The target is a bacteriophage protein, and the binder is an antibody Fv, a VH and a VL domain. Every structure and every verdict on binding below comes from a prediction model; nothing here has been tested in an assay.

Target sequence: MATTKNRNTPTRIGFRRSAPVAADAVCHAGAIAVLNATGYAAPATTATGLTALGVFHHYQDNTGGADGDQVVEIERGFFHFANSAGADEITRAAIGSVCYLVDDETVAATDGTASRSPAGIVDDVDEHGVWVCIDPTNGVAASA
Starting design: VH: QVQLVQSGAEVKKPGSSVKVSCKASGGTSDNLVISWVRQAPGQGLEWMGGIILSYGTANYAQKFQGRVTITADESSAYMELSSLRSEDTAVYYCATFPIEKAGGLFGYWGQGTLVTVSS VL: DIQMTQSPSTLSASVGDRVTITCRASQNINTFVAWYQQKPGKAPNLLIYKADTLETGVPSRFSGSGSGTEFTLTISSLQPDDLATYYCQQYLKGATFGQGTKVEVK

Co-folded model of the target and the binder:
């Protein structure tokens, strides 16, 4: 229904969100966090159907647990990760383009013959790695 | 150093299916992706889909969605094409890229498998 | 889907000629182009990746260039061993090949 009076809409701020952790997942602080196909947080890997969430804010260990037995905080933002080598290297020409998840600390320029999920938008590239903007709400997953 | 060895040539009737195997050896890693590329006689190369060998997750080109099934075990990938027609007569290649050059390149190719579809 | 349009379809050249093959992408693919050589009855061989980087063991007479949507494979001095069909391939998203360029002796 359209409103006919003022609405007390709940709000939230900040770049951290809690997420339930996938069964057996080990989340290392600073590693790339994804939402898996069933809606649980896990470390990034080479797979399709993952949604990049950001980085794990702290260590969490769900070894031996079922889906959701642990909870982890995940921070969205601009983060520095390892570049891929050779054919998959992200160059400065890719600034402003989507890059792809290789593992929980490494990104690549290409989708690896449709084997990878989007990580985020390349913000900058230096000799030590790649700055990536990861925000699950900025439309990267929808445009992939 | 990856070697890809494919199953032998096949002759099939229209409406049947074919399953081609591709065994990977040497230098295999967790993130090896095996793709299937076909080439009809006198025609160009056409990517059909691929599979992540370690996870068994398959991806398909839109043209082949619903007719192709790609599966894997520990060191082999399998491509099954159903409802065969004469225009499916082609050489079917499996291909992958070197582990140290991750990406969507095809640096290593199988020898090819000729599939002939005739009545 | 990213389409790759290759020209010419057939190219006749003499040994020693400079040969140029062009590939055009339907959208910006940065430098994520590979070039392959295929001889009759054989699987393709990777020549060039990332638009301009030669694969190990590829003769230095082969070179690549381009970015964005326009890409070029050049053979500086054609040799008899270079008579083959050449394909470009984008690898930014999935894989798409050009239709091929057959290089023949004039």
């Amino acid at each position: 229904m359209a409103t006919t009076k003022n609405r007390n809409t709940p709000t939230r701020i900040g770049f951290r969100r809690s997420a339930p952790v996938a069964a057996d997942a080990v989340c290392h602080a600073g590693a790339i966090a994804v939402l898996n196909a069933t809606g649980y947080a896990a470390p990034a890997t080479t797979a399709t159907g993952l949604t990049a969430l950001g980085v794990f804010h702290h260590y969490q260990d769900n070894t031996g647990g079922a889906d959701g037995d642990q909870v982890v905080e995940i921070e969205r933002g601009f983060f520095h990760f390892a570049n891929s080598a050779g054919a998959d290297e992200i160059t400065r020409a890719a600034i402003g383009s989507v890059c792809y998840l290789v593992d929980d600390e490494t990104v690549a320029a290409t989708d690896g013959t449709a084997s990878r999920s989007p990580a985020g938008i390349v913000d900058d590239v230096d000799e030590h790695g790649v700055w990536v903007c990861i925000d699950p709400t900025n439309g990267v997953a929808a445009s992939a | 150093q990856v070697q890809l060895v494919q199953s032998g040539a096949e002759v099939k009737k229209p409406g049947s299916s074919v399953k081609v195997s591709c065994k990977a050896s040497g230098g295999t890693s967790d993130n090896l992706v095996i793709s299937w590329v076909r080439q009809a006689p006198g025609q160009g190369l056409e990517w059909m889909g691929g599979i992540i060998l370690s996870y068994g997750t398959a991806n398909y080109a839109q043209k082949f969605q619903g007719r192709v099934t790609i599966t894997a075990d520990e060191s082999s990938a399998y491509m099954e094409l159903s409802s065969l027609r004469s225009e499916d007569t082609a050489v079917y290649y499996c291909a992958t890229f070197p582990i140290e050059k991750a990406g969507g390149l095809f640096g290593y190719w199988g020898q090819g498998t000729l599939v002939t579809v005739s009545s | 889907d990213i389409q790759m349009t290759q020209s010419p379809s057939t190219l006749s050249a003499s040994v020693g000629d400079r040969v140029t093959i062009t590939c055009r992408a339907s959208q910006n693919i940065n430098t994520f182009v590979a070039w392959y050589q295929q001889k009759p009855g054989k699987a393709p061989n990777l020549l060039i990746y990332k638009a301009d980087t030669l694969e190990t063991g590829v003769p230095s007479r082969f070179s690549g260039s381009g970015s964005g949507t326009e890409f070029t494979l050049t053979i500086s001095s054609l040799q008899p061993d270079d008579l083959a069909t050449y394909y470009c391939q984008q690898y930014l998203k999935g894989a798409t090949f050009g239709q091929g360029t057959k290089v023949e002796v004039k």

Residues are numbered sequentially along each chain. In the starting design, VH covers the target's T113-S115 stretch and reaches T45 and T46. W47 and F106 rest against T113, V33 and I52 against S115, and the N59 side chain hydrogen-bonds to the backbone of A114. VL holds the neighboring loops. Its K50 pairs with the acidic E89, Y49 and Y91 lie against A87, F32 covers A109 and T110, and L92 and G94 hydrogen-bond to D111 through their backbones. Each trial below changes the parent, meaning the best design so far.

What happens when VH F97M, in CDR-H3, is combined with VL Y49R, in the framework beside CDR-L2? The pair is strongly disfavored by the calculation, and the parent stays. F97 has only a light touch on T113, while Y49 lies against A87. The model can no longer place the variant with confidence, so its new contacts can't be read. Perhaps a charged arginine is a poor replacement for an aromatic ring beside a small, nonpolar alanine.

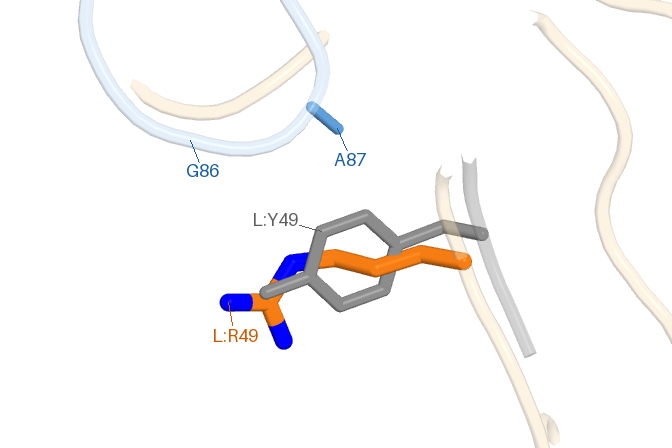
VL Y49R near target residues G86 and A87, with the old side chain in gray, the new one in orange and the target in blue. Here and below, any dashes link polar atoms that lie close in one sampled model; a bond that most other predictions lack is treated as absent in the text.

Can CDR-L3 of VL accept Y91H/L92F? This trial is predicted to weaken binding severely, so the parent is kept. The Y91 side chain hydrogen-bonds to the backbone of A87 and also covers T110, while L92 pairs with D111 backbone to backbone. Neither contact can be traced reliably in the variant. Histidine lacks tyrosine's hydroxyl, which may cost the bond to A87, but the two mutations are not separated.

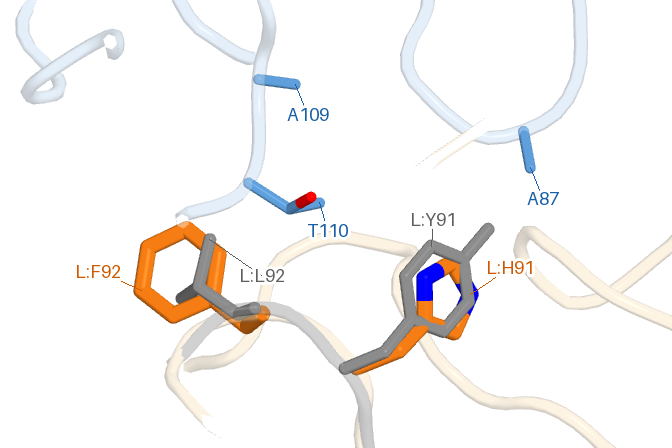
VL Y91H/L92F laid onto the parent's pose, near target residues A87, A109 and T110.

What if the side chains grow in CDR-H1 and CDR-L1, with VH V33F and VL F32Y? The combination is favored by the calculation and becomes the new parent. F33 still meets S115 and now reaches T113 too. Y32 keeps its cover over A109 and T110 and adds a side-chain hydrogen bond to the backbone of E89. Elsewhere, VH I99 comes to rest on T46. A likely reason is that tyrosine keeps the aromatic ring while adding a polar group, though F33 may contribute as well.

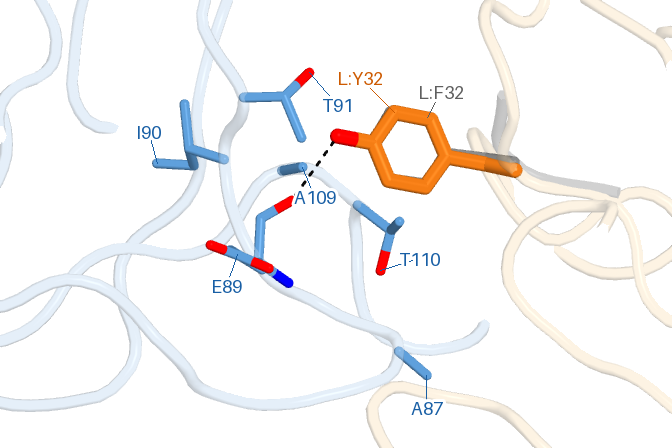
VL F32Y near target residues E89, A109 and T110.

How does the parent respond to VH Y55L/G104D, in CDR-H2 and CDR-H3, together with VL G94V in CDR-L3? It is predicted to bind far more weakly, and the mutations are dropped. Y55 has no steady contact to lose in this parent, but G104 and G94 hydrogen-bond through their backbones to T113 and D111. The model finds no dependable placement for the variant. One possibility is that side chains crowd positions where glycine has none.

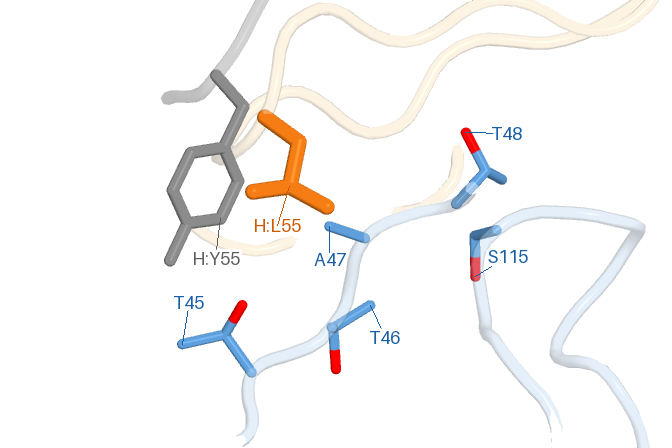
VH Y55L laid onto the parent's pose, near target residues T45, T46 and S115.

Would VH I99L with VL Y32L/Y49R suit the same surfaces? The calculation strongly disfavors this trio, and the parent remains. In the parent, I99 touches T46, Y32 bonds to the backbone of E89, and Y49 lies against G86 and A87. The variant's position is too uncertain to show what replaces them. Leucine cannot make tyrosine's hydrogen bond, which may be part of the loss; Y49R also appears here for the second time in a failing combination.

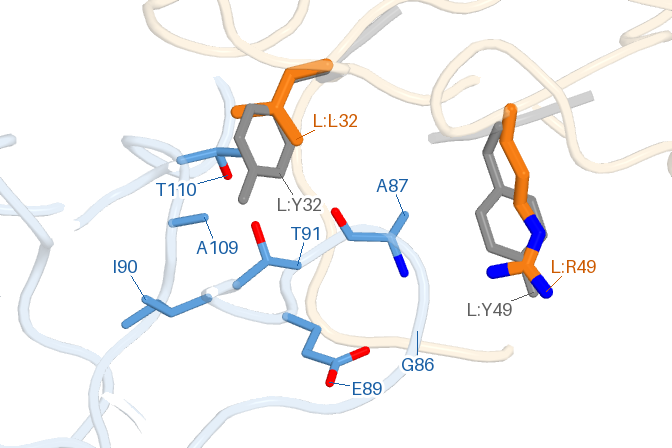
VL Y32L/Y49R near target residues A87, E89, A109 and T110.

What do VH F33V/F97V/I99Y and VL G94S do together? Predicted binding is essentially unchanged, so the parent stays. V33 keeps S115 but gives up T113, V97 touches T113 only lightly, and Y99 finds no steady partner. The backbone bond from G104 to T113 also disappears, while S94 keeps its backbone bond to D111. The contacts alone would suggest a loss, so they don't explain the level result; the mutations may offset one another.

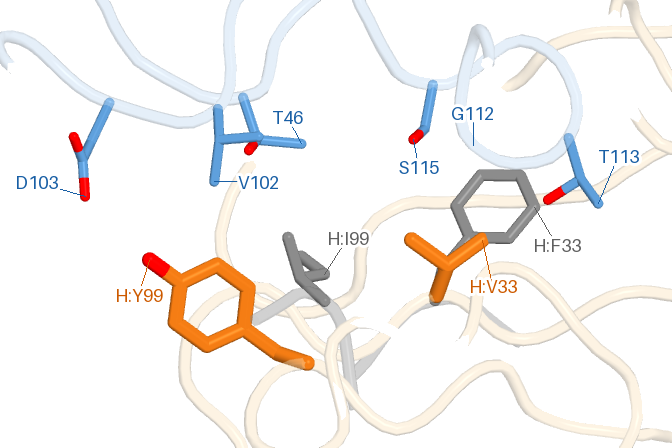
VH F33V/I99Y near target residues T46, T113 and S115.

Can the parent take VH Y55K/N59Y, both in CDR-H2, along with VL Y32N/G94N? Binding is predicted to weaken greatly, and none of the four is kept. N59 holds the backbone of A114 through its side chain, Y32 covers A109 and T110 and bonds to E89, and G94 holds D111. The model loses confidence in how the variant docks. Asparagine has no aromatic ring to cover A109 and T110, a plausible but unisolated cause.

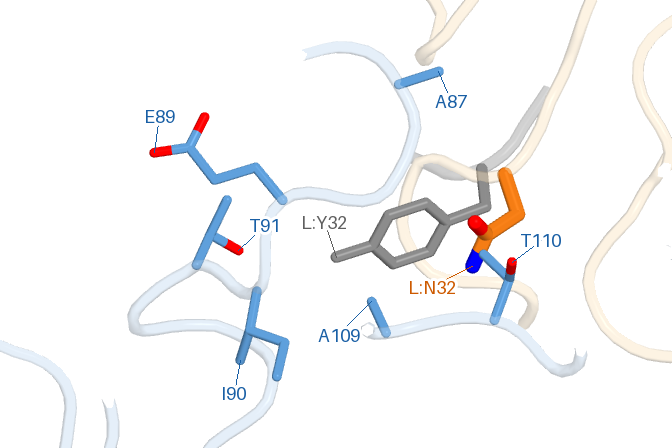
VL Y32N laid onto the parent's pose, near target residues E89, A109 and T110.

What follows from VH F33S/F97Q/A102R with VL K93R? The set is heavily disfavored by the calculation, leaving the parent in place. F33 lies on T113 and S115, whereas F97, A102 and K93 make only slight contacts. No trustworthy arrangement emerges for the variant. Serine and glutamine are both polar, so the binder may lose nonpolar surface near T113.

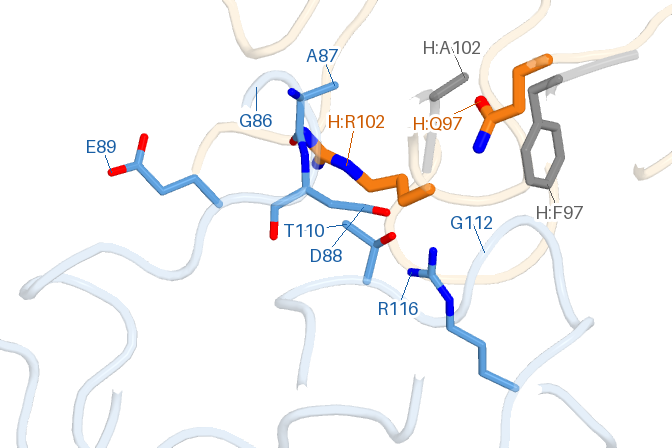
VH F97Q/A102R laid onto the parent's pose, near target residues A87, D88 and G112.

Does it matter which charges CDR-H3 carries, as in VH E100R/K101D, tried with VL T31I in CDR-L1? This trial is predicted to strengthen binding, and all three mutations carry forward. E100 has no steady contact, but R100 forms a salt bridge with D103. D101 remains without a partner, and I31 just reaches T91. VL Y32 also gains contact with D88, and K50 with G86 and A87. The opposite charges of R100 and D103 offer the simplest explanation.

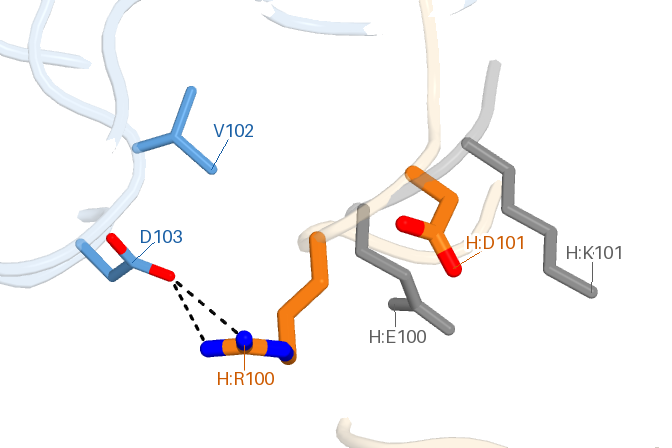
VH E100R/K101D near target residues V102 and D103.

What is the effect of VH T57D/R100S with VL K50L? Predicted binding falls sharply, and the parent is retained. D57 gains hydrogen bonds to T48, yet S100 loses the salt bridge with D103, and L50 loses both the one with E89 and the hydrogen bond to the backbone of G86. The likely problem is the removal of two positive charges that face acidic residues, which the new bonds to T48 do not offset.

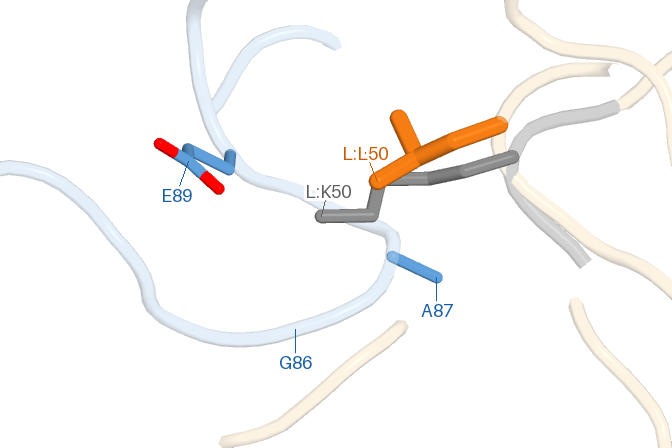
VL K50L near target residues G86, A87 and E89.

Could VH T57W/G104A add useful contact? The calculation disfavors the pair by a wide margin, and the parent continues. W57 rests on A47, and A104 keeps its backbone bond to T113, adds one to D88 and touches G112. The only listed loss is the contact between VL Y32 and D88. These contacts do not account for so large a drop.

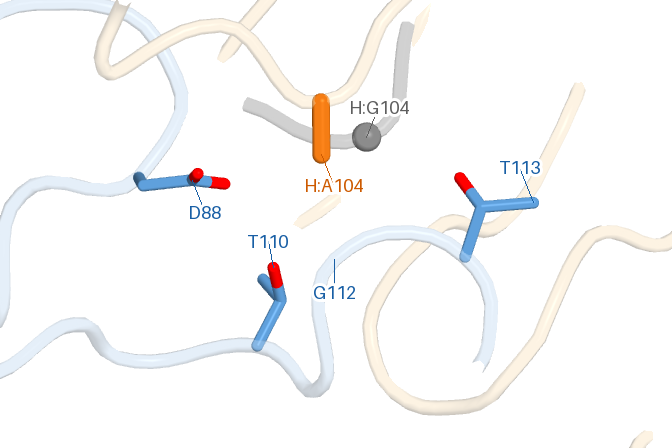
VH G104A near target residues D88, G112 and T113.

How do VH A102S and VL I31F/Y91F/L92G fare as a group? They are predicted to weaken binding severely, so the parent is unchanged. A102 has no steady contact and I31 only a slight one, but Y91 bonds to the backbone of A87 and L92 pairs with D111. The variant cannot be docked convincingly. F91 keeps the ring but lacks the hydroxyl needed for the A87 bond, which may contribute.

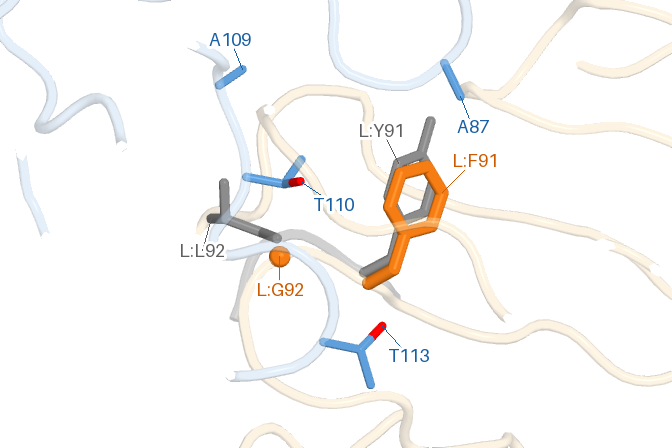
VL Y91F/L92G laid onto the parent's pose, near target residues A87, A109 and T110.

What about VH N59H/G103R, one mutation in CDR-H2 and one in CDR-H3? The pair is strongly disfavored, and neither mutation is kept. H59 touches T48 and A114 but lacks N59's hydrogen bond to the backbone of A114. R103 makes a backbone bond to D88, while F97 loses T113 and VL Y32 loses D88. The missing bond at A114 may matter, although the larger side chain at 103 could be equally responsible.

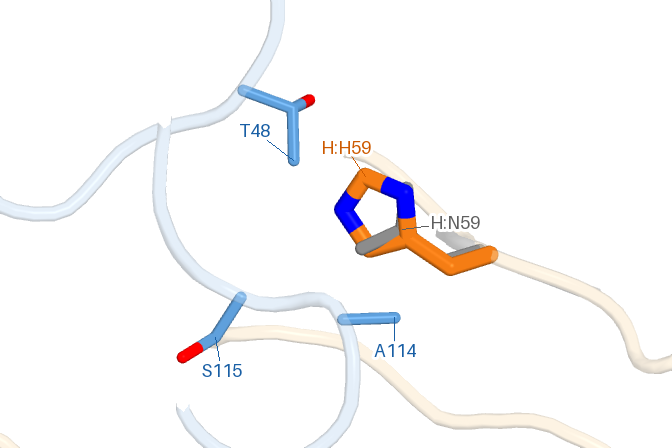
VH N59H near target residues T48 and A114.

Can VL do without two of its hydroxyls, as in N30D/Y32F/Y91F/L92Y? Binding is predicted to suffer greatly, and the parent stands. Y32 and Y91 use their side chains to bond to the backbones of E89 and A87, and phenylalanine can make neither bond. That is a reasonable explanation, but N30D and L92Y change too, and the variant has no reliable placement to examine.

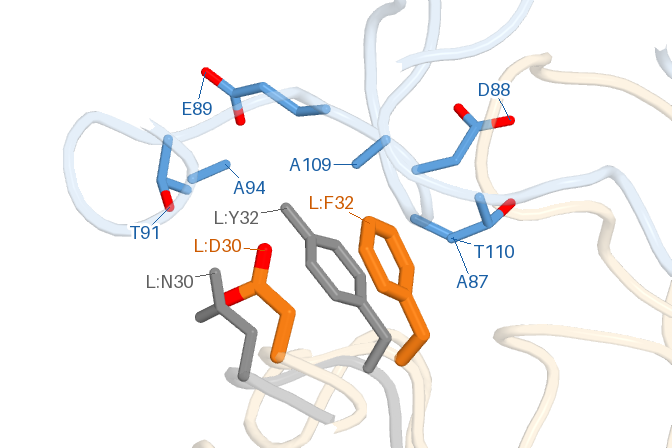
VL N30D/Y32F laid onto the parent's pose, near target residues E89, T91, A109 and T110.

What results from four changes in CDR-H3, VH F97Y/D101E/A102G/L105A? The group is favored by the calculation and becomes the new parent. Y97 stays on T113 and adds hydrogen bonds to T113 and to the backbone of G112. E101 pairs with A87 backbone to backbone, while G102 and A105 make only light contacts. In exchange, I99 leaves T46, and both G104's bond and F106's contact with T113 are lost. Tyrosine's added polar group may help, but the four are not tested apart.

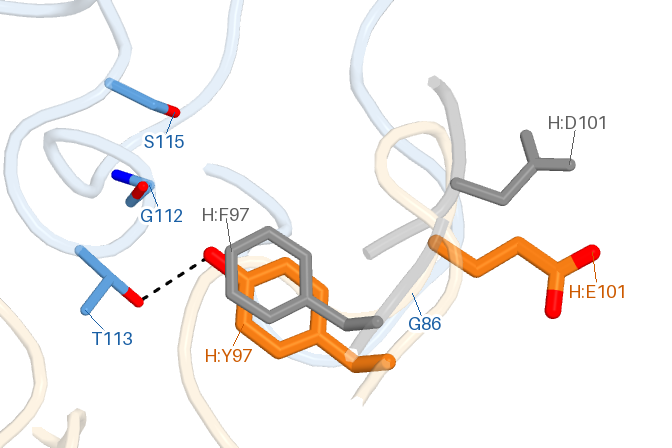
VH F97Y/D101E near target residues G86, G112 and T113.

Is there room for VH I52T with VL Y91W? This pair is predicted to weaken binding markedly, and the parent holds. I52 lies on T46, and Y91 bonds to the backbone of A87 while covering T110. The model offers no confident view of the replacements. Tryptophan is larger than tyrosine and lacks its hydroxyl, so it may fit poorly here, though I52T could also contribute.

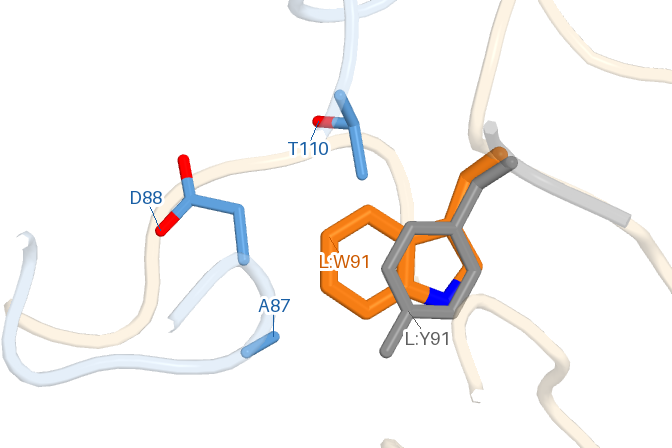
VL Y91W laid onto the parent's pose, near target residues A87, D88 and T110.

The overall best is therefore the parent formed by the CDR-H3 group F97Y/D101E/A102G/L105A, on top of the earlier gains. The calculation favors it over the starting design by a large margin.

Final design: VH: QVQLVQSGAEVKKPGSSVKVSCKASGGTSDNLFISWVRQAPGQGLEWMGGIILSYGTANYAQKFQGRVTITADESSAYMELSSLRSEDTAVYYCATYPIREGGGAFGYWGQGTLVTVSS VL: DIQMTQSPSTLSASVGDRVTITCRASQNINIYVAWYQQKPGKAPNLLIYKADTLETGVPSRFSGSGSGTEFTLTISSLQPDDLATYYCQQYLKGATFGQGTKVEVK

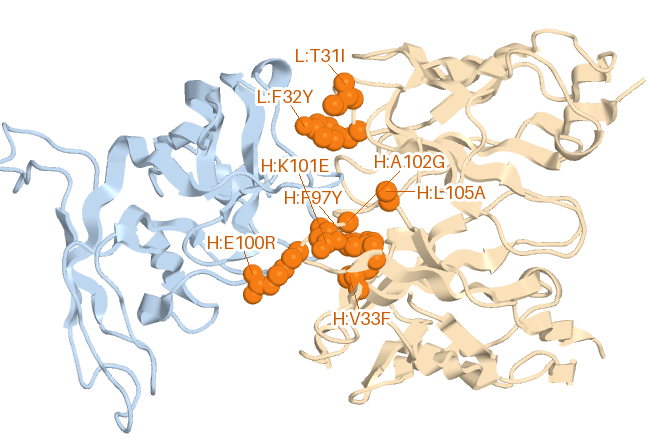
The whole final complex, with the target in pale blue, the binder in pale orange and the side chains that differ from the start as orange spheres.

For this target, the predictions favor a binder that matches charge at two points: a positive side chain at VH 100 for D103, and the lysine at VL 50 for E89. They also favor tyrosines at VL 32 and 91, which combine an aromatic surface over A109 and T110 with hydrogen bonds to the backbones of E89 and A87. Every replacement tried for either tyrosine falls in a disfavored group, but always alongside other mutations.

Near T113, an aromatic residue at VH 97 looks useful, and tyrosine does best in the company it was tried in. Phenylalanine at VH 33 arrives with a gain, yet valine returns there in a neutral mixture, so its value is less certain. Asparagine at VH 59 is worth keeping for A114, as is a nonpolar residue at VH 52 for T46.

Arginine at VL 49 is best avoided, as are changes at VL 92. At VL 94, serine appears in the neutral mixture, while valine and asparagine appear only in failing ones, so small is the safer choice. VH 103 and 104 also look safest as glycine. Because nearly all these mutations are tested in groups, each lesson is a lead to check singly, not a settled rule.